# Fitting a nanobody to an aldehyde-activating protein

This site on an aldehyde-activating protein from Alphaproteobacteria poses a mixed chemical problem. Its strands and loops are rich in acidic side chains, with hydrophobic residues among them. A binder must cover nonpolar surface without stranding charged groups away from water or a hydrogen-bonding partner.

Target sequence: MTVAKMRRGQCLCGRVSVAIPASKVEVGVCHCDTCRQWCSGPWMAIQSPEATIEGETLEVFRSSAFAERGFCARCGSAIFHRLQDGPELAVSAGLFKPDDFSLSFQICNDRKPAFYSISEETPVMTSRQLALRWVPKLLGRRLLKIAGLRD

Starting nanobody sequence: QVQLQESGGGLVQAGGSLRLSCAASGRTSSIKTMGWFRQAPGKEREFVAAVSWSGGSTYYADSVKGRFTISRDNAKNTVFLQMNSLKPEDTAVYYCAGLKAVRARYEAEFFDYWGKGTQVTVSS

Here is the predicted structure of the unmutated complex.
């Protein structure tokens, strides 16, 4: 039985560090407008709800009603994205040595500009398909909580 | 090397309100999240609310959403918990806590700094 290892990565200047579980690393690619504005390209990230992110220069920007983005205030490195009400936490894949990483999925492919392509074959999801997965679950839980009436 | 000091606890009737304060001092620049936990007799310490230090986003346990509000005064390194519509079930020792990291979930074992606690008692 292999014991899960922790992988460590850091921002460009080294002042922000990230630790994630190391057993398998699947990299996702987001082509959405916001990620491209943030990174000047698609954002390649690791979903890691167990991630720990530290450093005095780590700053947090509330990028929407539902999301935060973390960055290093000294060197500008994009560090993380998380949703406010869920356990979703993703960290930039580029913070780590890419030993046994694999590119596993892409999202927001309907928003990908035409000037680049990802040659790796992966499952893909449009921004509409992604929204359809989230809205029914979030609305259901939100309605029960907003009502505040269930014992 | 961070010290946390709570204030504002006390006795209140059900339906009433209290406001807790937590002042942070020392080397506070490493703190990324401040939060409140509570512990009732015979129960485990449970998460109540948290606020991101620089982003200002707030997070709440389901049991307190809509009734409690966490806020921060950036200038004074102080975090507040406004507790409205108090119920006897809210009776507990309330602890201020500080976390040097960003994480997806707020479990007590991850927090680095703790205050001594302040008692909140809600009578029926």
């Amino acid at each position: 039985m292999t014991v899960a290892k922790m992988r460590r990565g850091q921002c460009l200047c080294g002042r922000v560090s990230v630790a994630i579980p190391a057993s398998k690393v699947e990299v996702g690619v987001c082509h959405c407008d916001t990620c491209r504005q943030w990174c000047s390209g698609p954002w390649m990230a690791i979903q890691s709800p167990e991630a720990t992110i530290e450093g005095e220069t780590l700053e947090v920007f509330r990028s929407s009603a539902f999301a935060e983005r973390g960055f290093c205030a000294r060197c500008g490195s994009a560090i993380f994205h998380r949703l406010q009400d869920g356990p979703e936490l993703a960290v930039s894949a580029g913070l780590f040595k890419p030993d046994d990483f694999s590119l596993s999925f892409q999202i927001c492919n309907d928003r990908k500009p035409a000037f680049y392509s990802i040659s790796e074959e992966t499952p893909v999801m449009t921004s509409r398909q992604l929204a359809l997965r989230w809205v029914p679950k979030l609305l259901g839980r939100r309605l029960l909580k907003i009502a505040g009436l269930r014992d | 090397q961070v010290q946390l000091q709570e204030s504002g606890g006390g006795l209140v009737q059900a339906g009433g309100s209290l406001r807790l304060s937590c002042a942070a001092s020392g080397r506070t620049s490493s703190i990324k999240t401040m939060g409140w936990f509570r512990q009732a007799p015979g129960k485990e310490r449970e998460f109540v609310a948290a606020v991101s230090w620089s982003g200002g986003s707030t997070y709440y346990a389901d049991s307190v959403k809509g009734r409690f509000t966490i806020s921060r005064d950036n200038a004074k390194n102080t975090v507040f918990l406004q507790m409205n519509s108090l119920k006897p079930e809210d009776t507990a020792v309330y602890y201020c806590a500080g976390l040097k990291a960003v994480r997806a979930r707020y479990e007590a074992e991850f927090f680095d700094y703790w205050g001594k606690g302040t008692q909140v008692t809600v009578s029926s």

Residues are numbered sequentially along each chain, without an antibody numbering scheme. All structures and binding outcomes here come from computational prediction, not experiment. Each variant is built on the current lead and compared with it, beginning with the starting nanobody.

## 1. Ser30 to Asn and Ala101 to Ile

If the binder takes on Ser30 to Asn and Ala101 to Ile, its engagement with the target will likely be severely impaired. In the lead, Ser30 in CDR1 grazes target Glu56, and Ala101 in CDR3 rests against target Glu54. The variant cannot be placed reliably. Branched isoleucine may crowd the interface, but either mutation could be responsible.

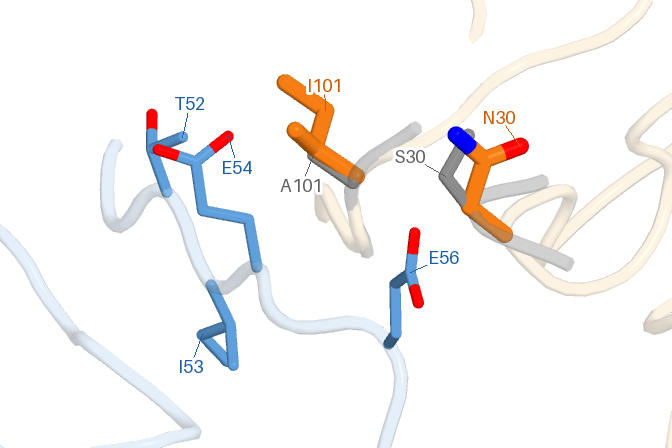
Binder mutations Ala101 to Ile and Ser30 to Asn near target Thr52, Ile53, Glu54 and Glu56, with old side chains gray, new ones orange and target residues blue. Dashes in these pictures mark polar contacts in a single prediction; the text counts only contacts that most of the models share.

## 2. Tyr59 to Ile and Arg103 to Leu

Once Tyr59 to Ile and Arg103 to Leu are made, the predicted interaction is undermined. Tyr59 in CDR2 hydrogen-bonds to target Glu68 and Arg82, whereas isoleucine only brushes Arg82. In CDR3, Leu103 still lies against target Thr52 and keeps its backbone bond to Arg82, but lacks arginine's hydrogen bond to Thr52. Binder Tyr106 also loses its bond to Arg82. A few new contacts apparently fail to compensate, and the two mutations' effects cannot be separated.

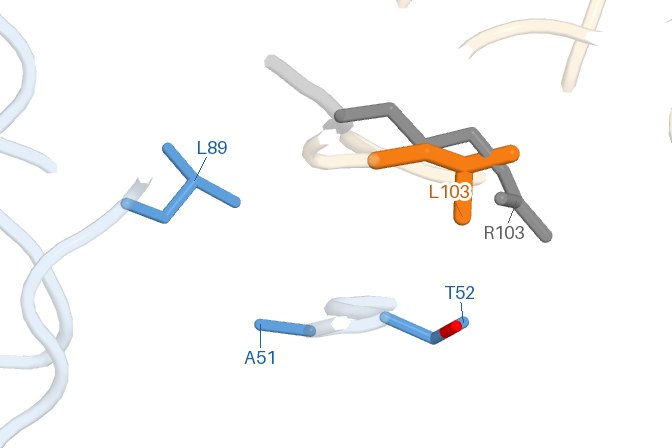
Binder Arg103 to Leu, with target Ala51, Thr52 and Leu89.

## 3. Val102 to Gly

Binding of the Val102 to Gly variant is predicted to be far weaker than the current lead's. Val102 in CDR3 forms a backbone-to-backbone hydrogen bond with target Ile53 and nestles against Ile53, Leu58 and Phe80. With glycine, no dependable binding arrangement emerges, probably because this hydrophobic patch goes unfilled and the loop becomes more flexible.

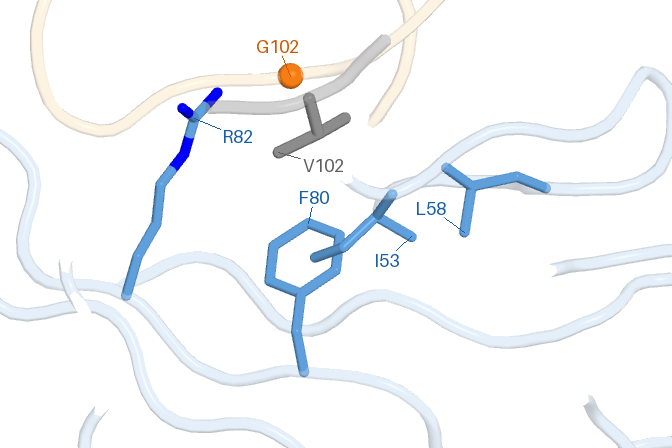
Binder Val102 to Gly, laid onto the earlier design's pose, with target Ile53, Leu58, Phe80 and Arg82.

## 4. Gly55 to Ile and Ala101 to Gly

Against the target, Gly55 to Ile with Ala101 to Gly makes for a much worse predicted binder. In CDR2, Ile55 turns glycine's faint contact into packing against target Val60, Phe61, Arg62 and Glu68. Gly101, however, gives up alanine's snug contact with target Glu54. Hydrogen bonds from binder Tyr59 to Arg82 and binder Arg103 to Thr52 also disappear, so added packing in one place does not guarantee a better fit overall.

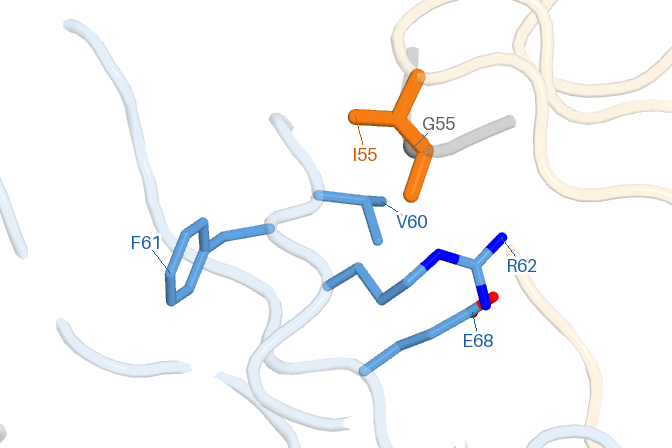
Binder Gly55 to Ile, with target Val60, Phe61, Arg62 and Glu68.

## 5. Ser54 to Met and Ala104 to Leu

With Ser54 to Met and Ala104 to Leu, engagement will likely be impaired. Ser54 in CDR2 hydrogen-bonds to the backbone of target Val60; methionine has no hydroxyl and instead leans on target Glu59. In CDR3, Leu104 keeps alanine's contacts with target Pro49, Pro87 and Leu89 and adds Arg82, while binder Tyr59 loses its bond to Glu68. Trading hydrogen bonds for bulk may explain the decline.

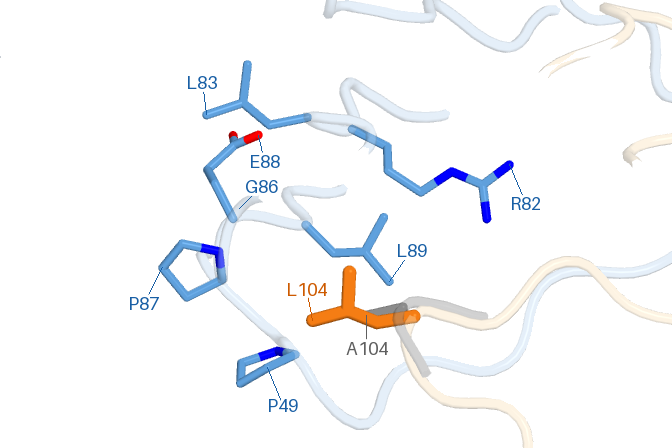
Binder Ala104 to Leu, with target Pro49, Arg82, Pro87 and Leu89 among the residues drawn.

## 6. Val102 to Gln

Once Val102 to Gln is made, the modelled interaction is badly undermined. The complex becomes too uncertain to read contacts from. Glutamine's polar amide is plausibly a poor match for target Ile53, Leu58 and Phe80, which surround the valine.

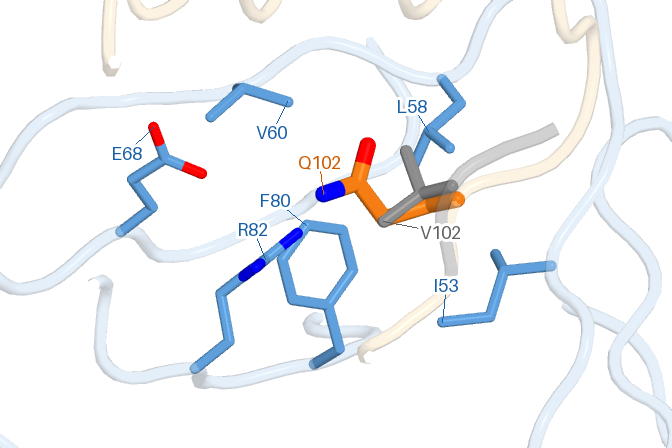
Binder Val102 to Gln, with target Ile53, Leu58, Val60, Glu68, Phe80 and Arg82.

## 7. Val102 to Pro

The Val102 to Pro variant is expected to bind far more weakly than the current lead, and it finds no trustworthy placement. Proline is nonpolar, but it restricts the backbone and lacks an amide hydrogen. Either feature could upset the backbone pairing with target Ile53.

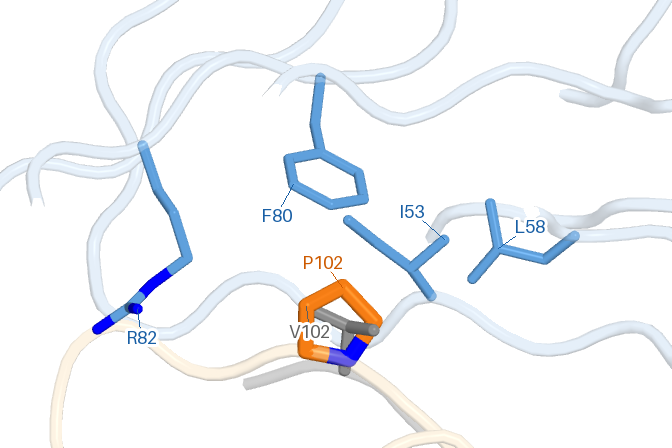
Binder Val102 to Pro, with target Ile53, Leu58, Phe80 and Arg82.

## 8. Ala101 to Pro

Ala101 to Pro makes for a much poorer predicted binder. Alanine's contact with target Glu54 gives way to an unresolved interface. Proline's ring may distort CDR3 just where neighboring Val102 meets the target strand.

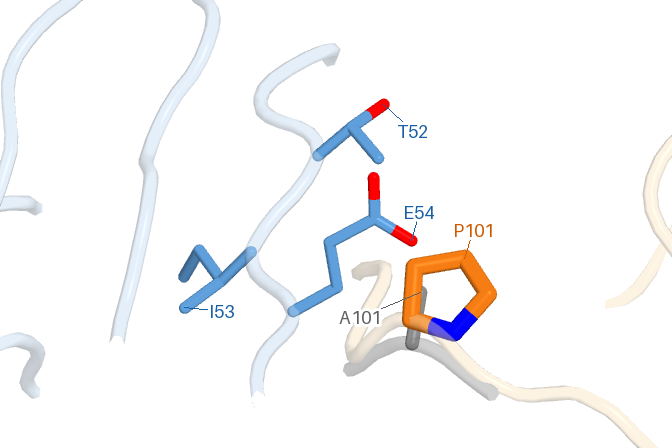
Binder Ala101 to Pro, with target Thr52, Ile53 and Glu54.

## 9. Ser29 to Arg

If the binder takes on Ser29 to Arg, its engagement will likely be about the same. Both side chains at this CDR1 position merely skim target Glu56. Placing a positive charge nearby does not produce a salt bridge, and the lead is retained.

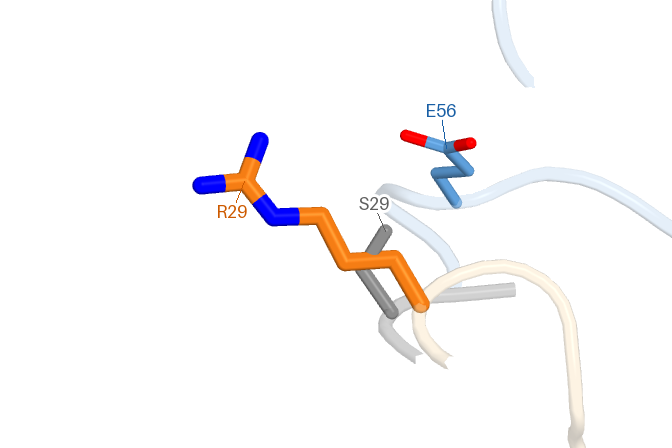
Binder Ser29 to Arg, with target Glu56.

## 10. Arg103 to Trp

Once Arg103 to Trp is made, the predicted interaction is sharply undermined. Arginine both lies along target Thr52 and hydrogen-bonds to it, while the tryptophan variant settles into no credible position. A rigid, bulky ring probably cannot stand in for that flexible, polar side chain.

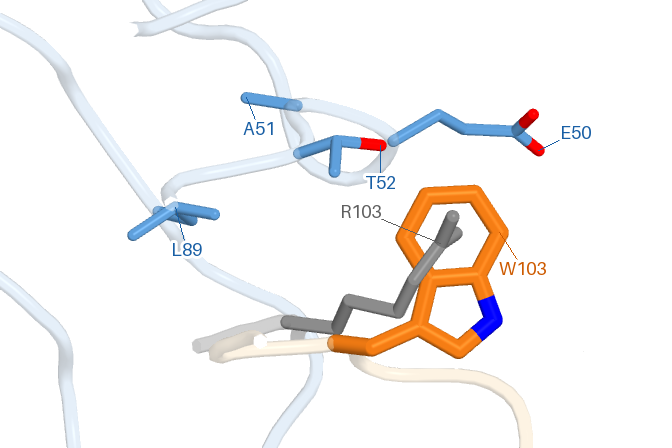
Binder Arg103 to Trp, with target Glu50, Ala51, Thr52 and Leu89.

## 11. Tyr59 to Ser

Predicted binding of the Tyr59 to Ser variant is stronger than the current lead's. Serine surrenders tyrosine's hydrogen bonds to target Glu68 and Arg82 and its packing against Gln84, just grazing Asp85. Binder Thr58 now bonds to Gln84 through its side chain instead of its backbone, and binder Ser57 loses a hydrogen bond to Glu68.

These contacts do not explain the gain, though a small polar residue may let CDR2 settle more comfortably. They also caution against blaming variant 2 on its lost tyrosine bonds. Ser59 is carried forward in the new lead.

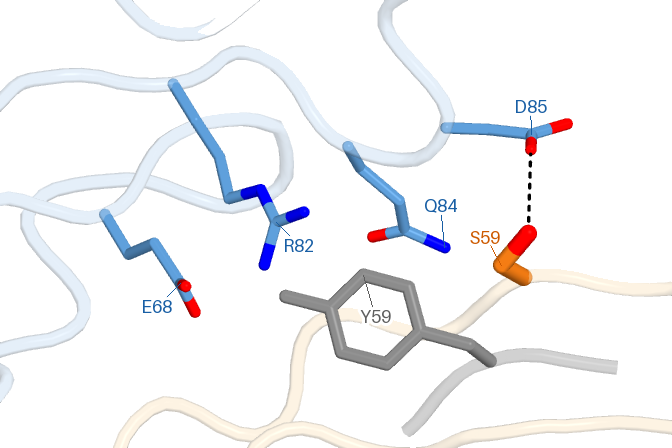
Binder Tyr59 to Ser, with target Glu68, Arg82, Gln84 and Asp85.

## 12. Ser57 to Gly and Val102 to Ile

Together, Ser57 to Gly and Val102 to Ile make for a better predicted binder. Gly57 in CDR2 keeps serine's backbone hydrogen bond to target Glu68 while shedding its packing there. In the current lead, Val102 contacts target Phe80 and Leu89; isoleucine keeps both, preserves the Ile53 backbone bond and also reaches Val60. Binder Ala101 loses its packing against Glu54.

Fuller coverage of the hydrophobic patch is a plausible cause, but neither mutation is tested alone. Both are carried forward.

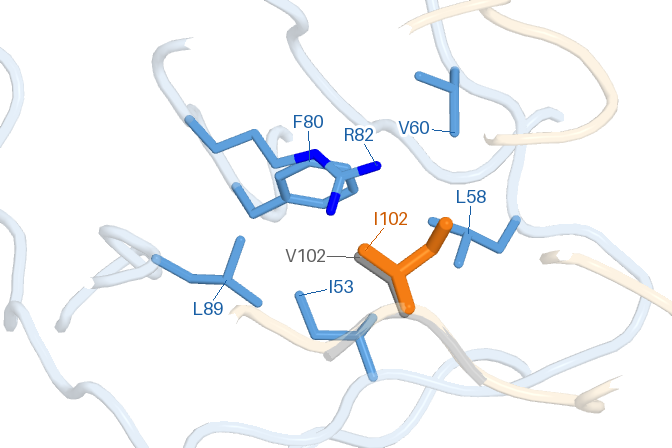
Binder Val102 to Ile, with target Ile53, Leu58, Val60, Phe80, Arg82 and Leu89.

## 13. Ile102 to Asn and Tyr106 to Lys

With Ile102 to Asn and Tyr106 to Lys, engagement will likely be greatly impaired. No reliable complex emerges. Asparagine would bring a polar amide to the hydrophobic patch, and lysine would put a positive charge where Tyr106 in CDR3 hydrogen-bonds to the target's positive Arg82. Either could be costly.

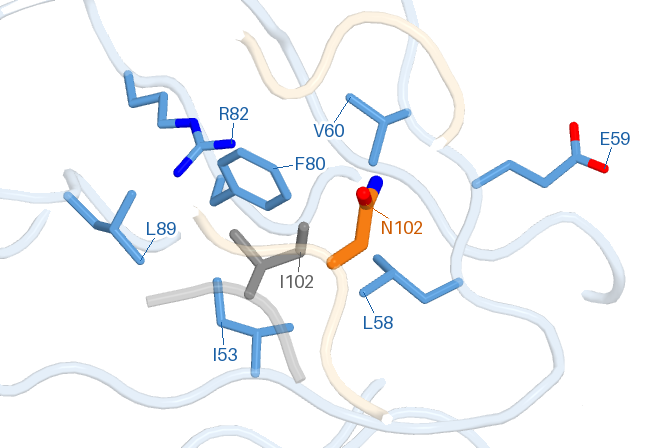
Binder Ile102 to Asn, laid onto the earlier design's pose, with target Ile53, Leu58, Val60, Phe80 and Leu89 among the residues drawn.

## 14. Ser52 to Gly and Gly55 to Pro

Once Ser52 to Gly and Gly55 to Pro are made, the computed interaction is heavily undermined. Gly52 loses serine's hydrogen bond to target Glu68, and Pro55 keeps only a glancing contact with target Arg62. Beyond CDR2, binder Lys32 leaves Leu58, and binder Ile102 exchanges Val60 and Leu89 for Arg82. This suggests that reshaping one loop can shift the whole interface.

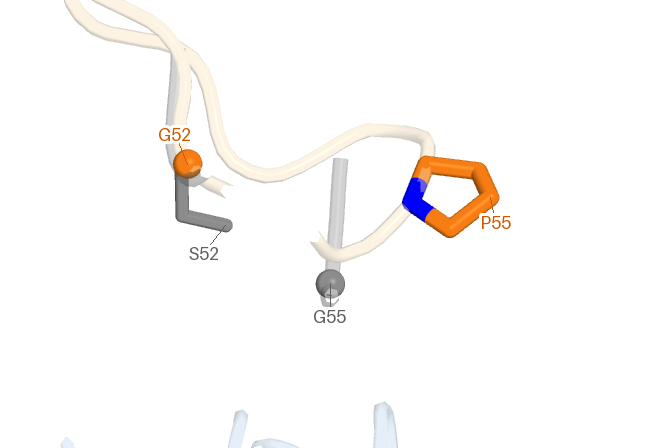
Binder Gly55 to Pro and Ser52 to Gly, with the old binder laid onto the new pose and no target residue close enough to draw.

## 15. Ser30 to Arg and Gly56 to Ser

The variant carrying Ser30 to Arg and Gly56 to Ser is predicted to bind more weakly than the current lead. Binder Arg30 and Arg27 both gain salt bridges to target Glu56. In CDR2, Ser56 replaces glycine's backbone bond to target Arg62 with packing and a hydrogen bond to Glu68. However, binder Ser54 loses its bond to the Val60 backbone, and Ile102 also slips off Val60. The new contacts apparently do not repay these losses.

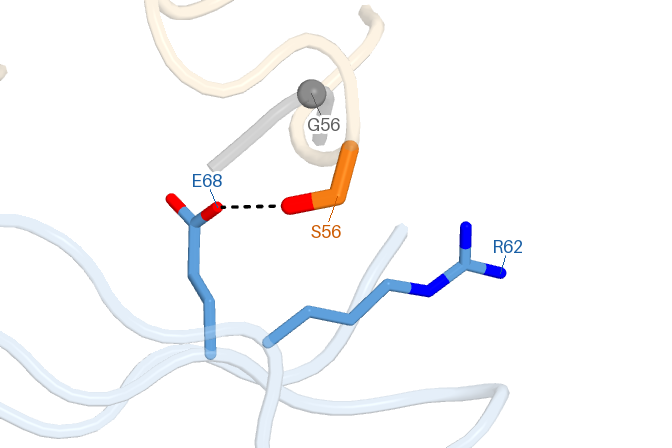
Binder Gly56 to Ser, with target Arg62 and Glu68.

## What the target wants from a binder

The best design is variant 12, carrying Tyr59 to Ser, Ser57 to Gly and Val102 to Ile. It is predicted to bind far better than the start, with moderate confidence in its modelled interface.

Final nanobody sequence: QVQLQESGGGLVQAGGSLRLSCAASGRTSSIKTMGWFRQAPGKEREFVAAVSWSGGGTSYADSVKGRFTISRDNAKNTVFLQMNSLKPEDTAVYYCAGLKAIRARYEAEFFDYWGKGTQVTVSS

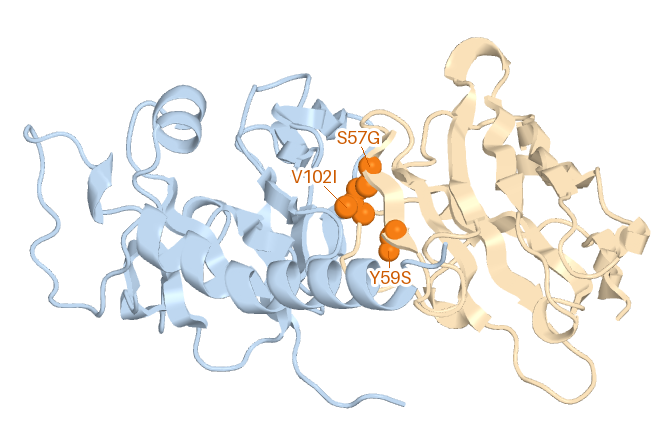
The whole final complex, with the target pale blue, the binder pale orange and side chains that differ from the start as orange spheres.

The predictions favor a branched hydrophobic residue at binder position 102, covering target Val60, Phe80 and Leu89 while its backbone pairs with Ile53. Alanines flank it at 101 and 104. Polar CDR3 residues complete the fit: Arg103 bonds to target Thr52, Arg103 and Arg105 form salt bridges with Glu50, and Tyr106 bonds to Arg82.

In CDR2, the predictions favor small residues. Ser52 and Gly57 bond to target Glu68, Ser54 to the Val60 backbone, Gly56 to Arg62 and Thr58 to Gln84, while serine outperforms tyrosine at 59. In CDR1, Lys32 bonds to the backbone of target Gly55, Glu56 and Leu58.

The predictions argue against glycine, proline or polar amides at 102, proline at 101 and tryptophan at 103. Replacing Gly55 also looks risky, though it is only tried alongside other mutations. Extra positive charge near target Glu56 brings no predicted gain in these variants.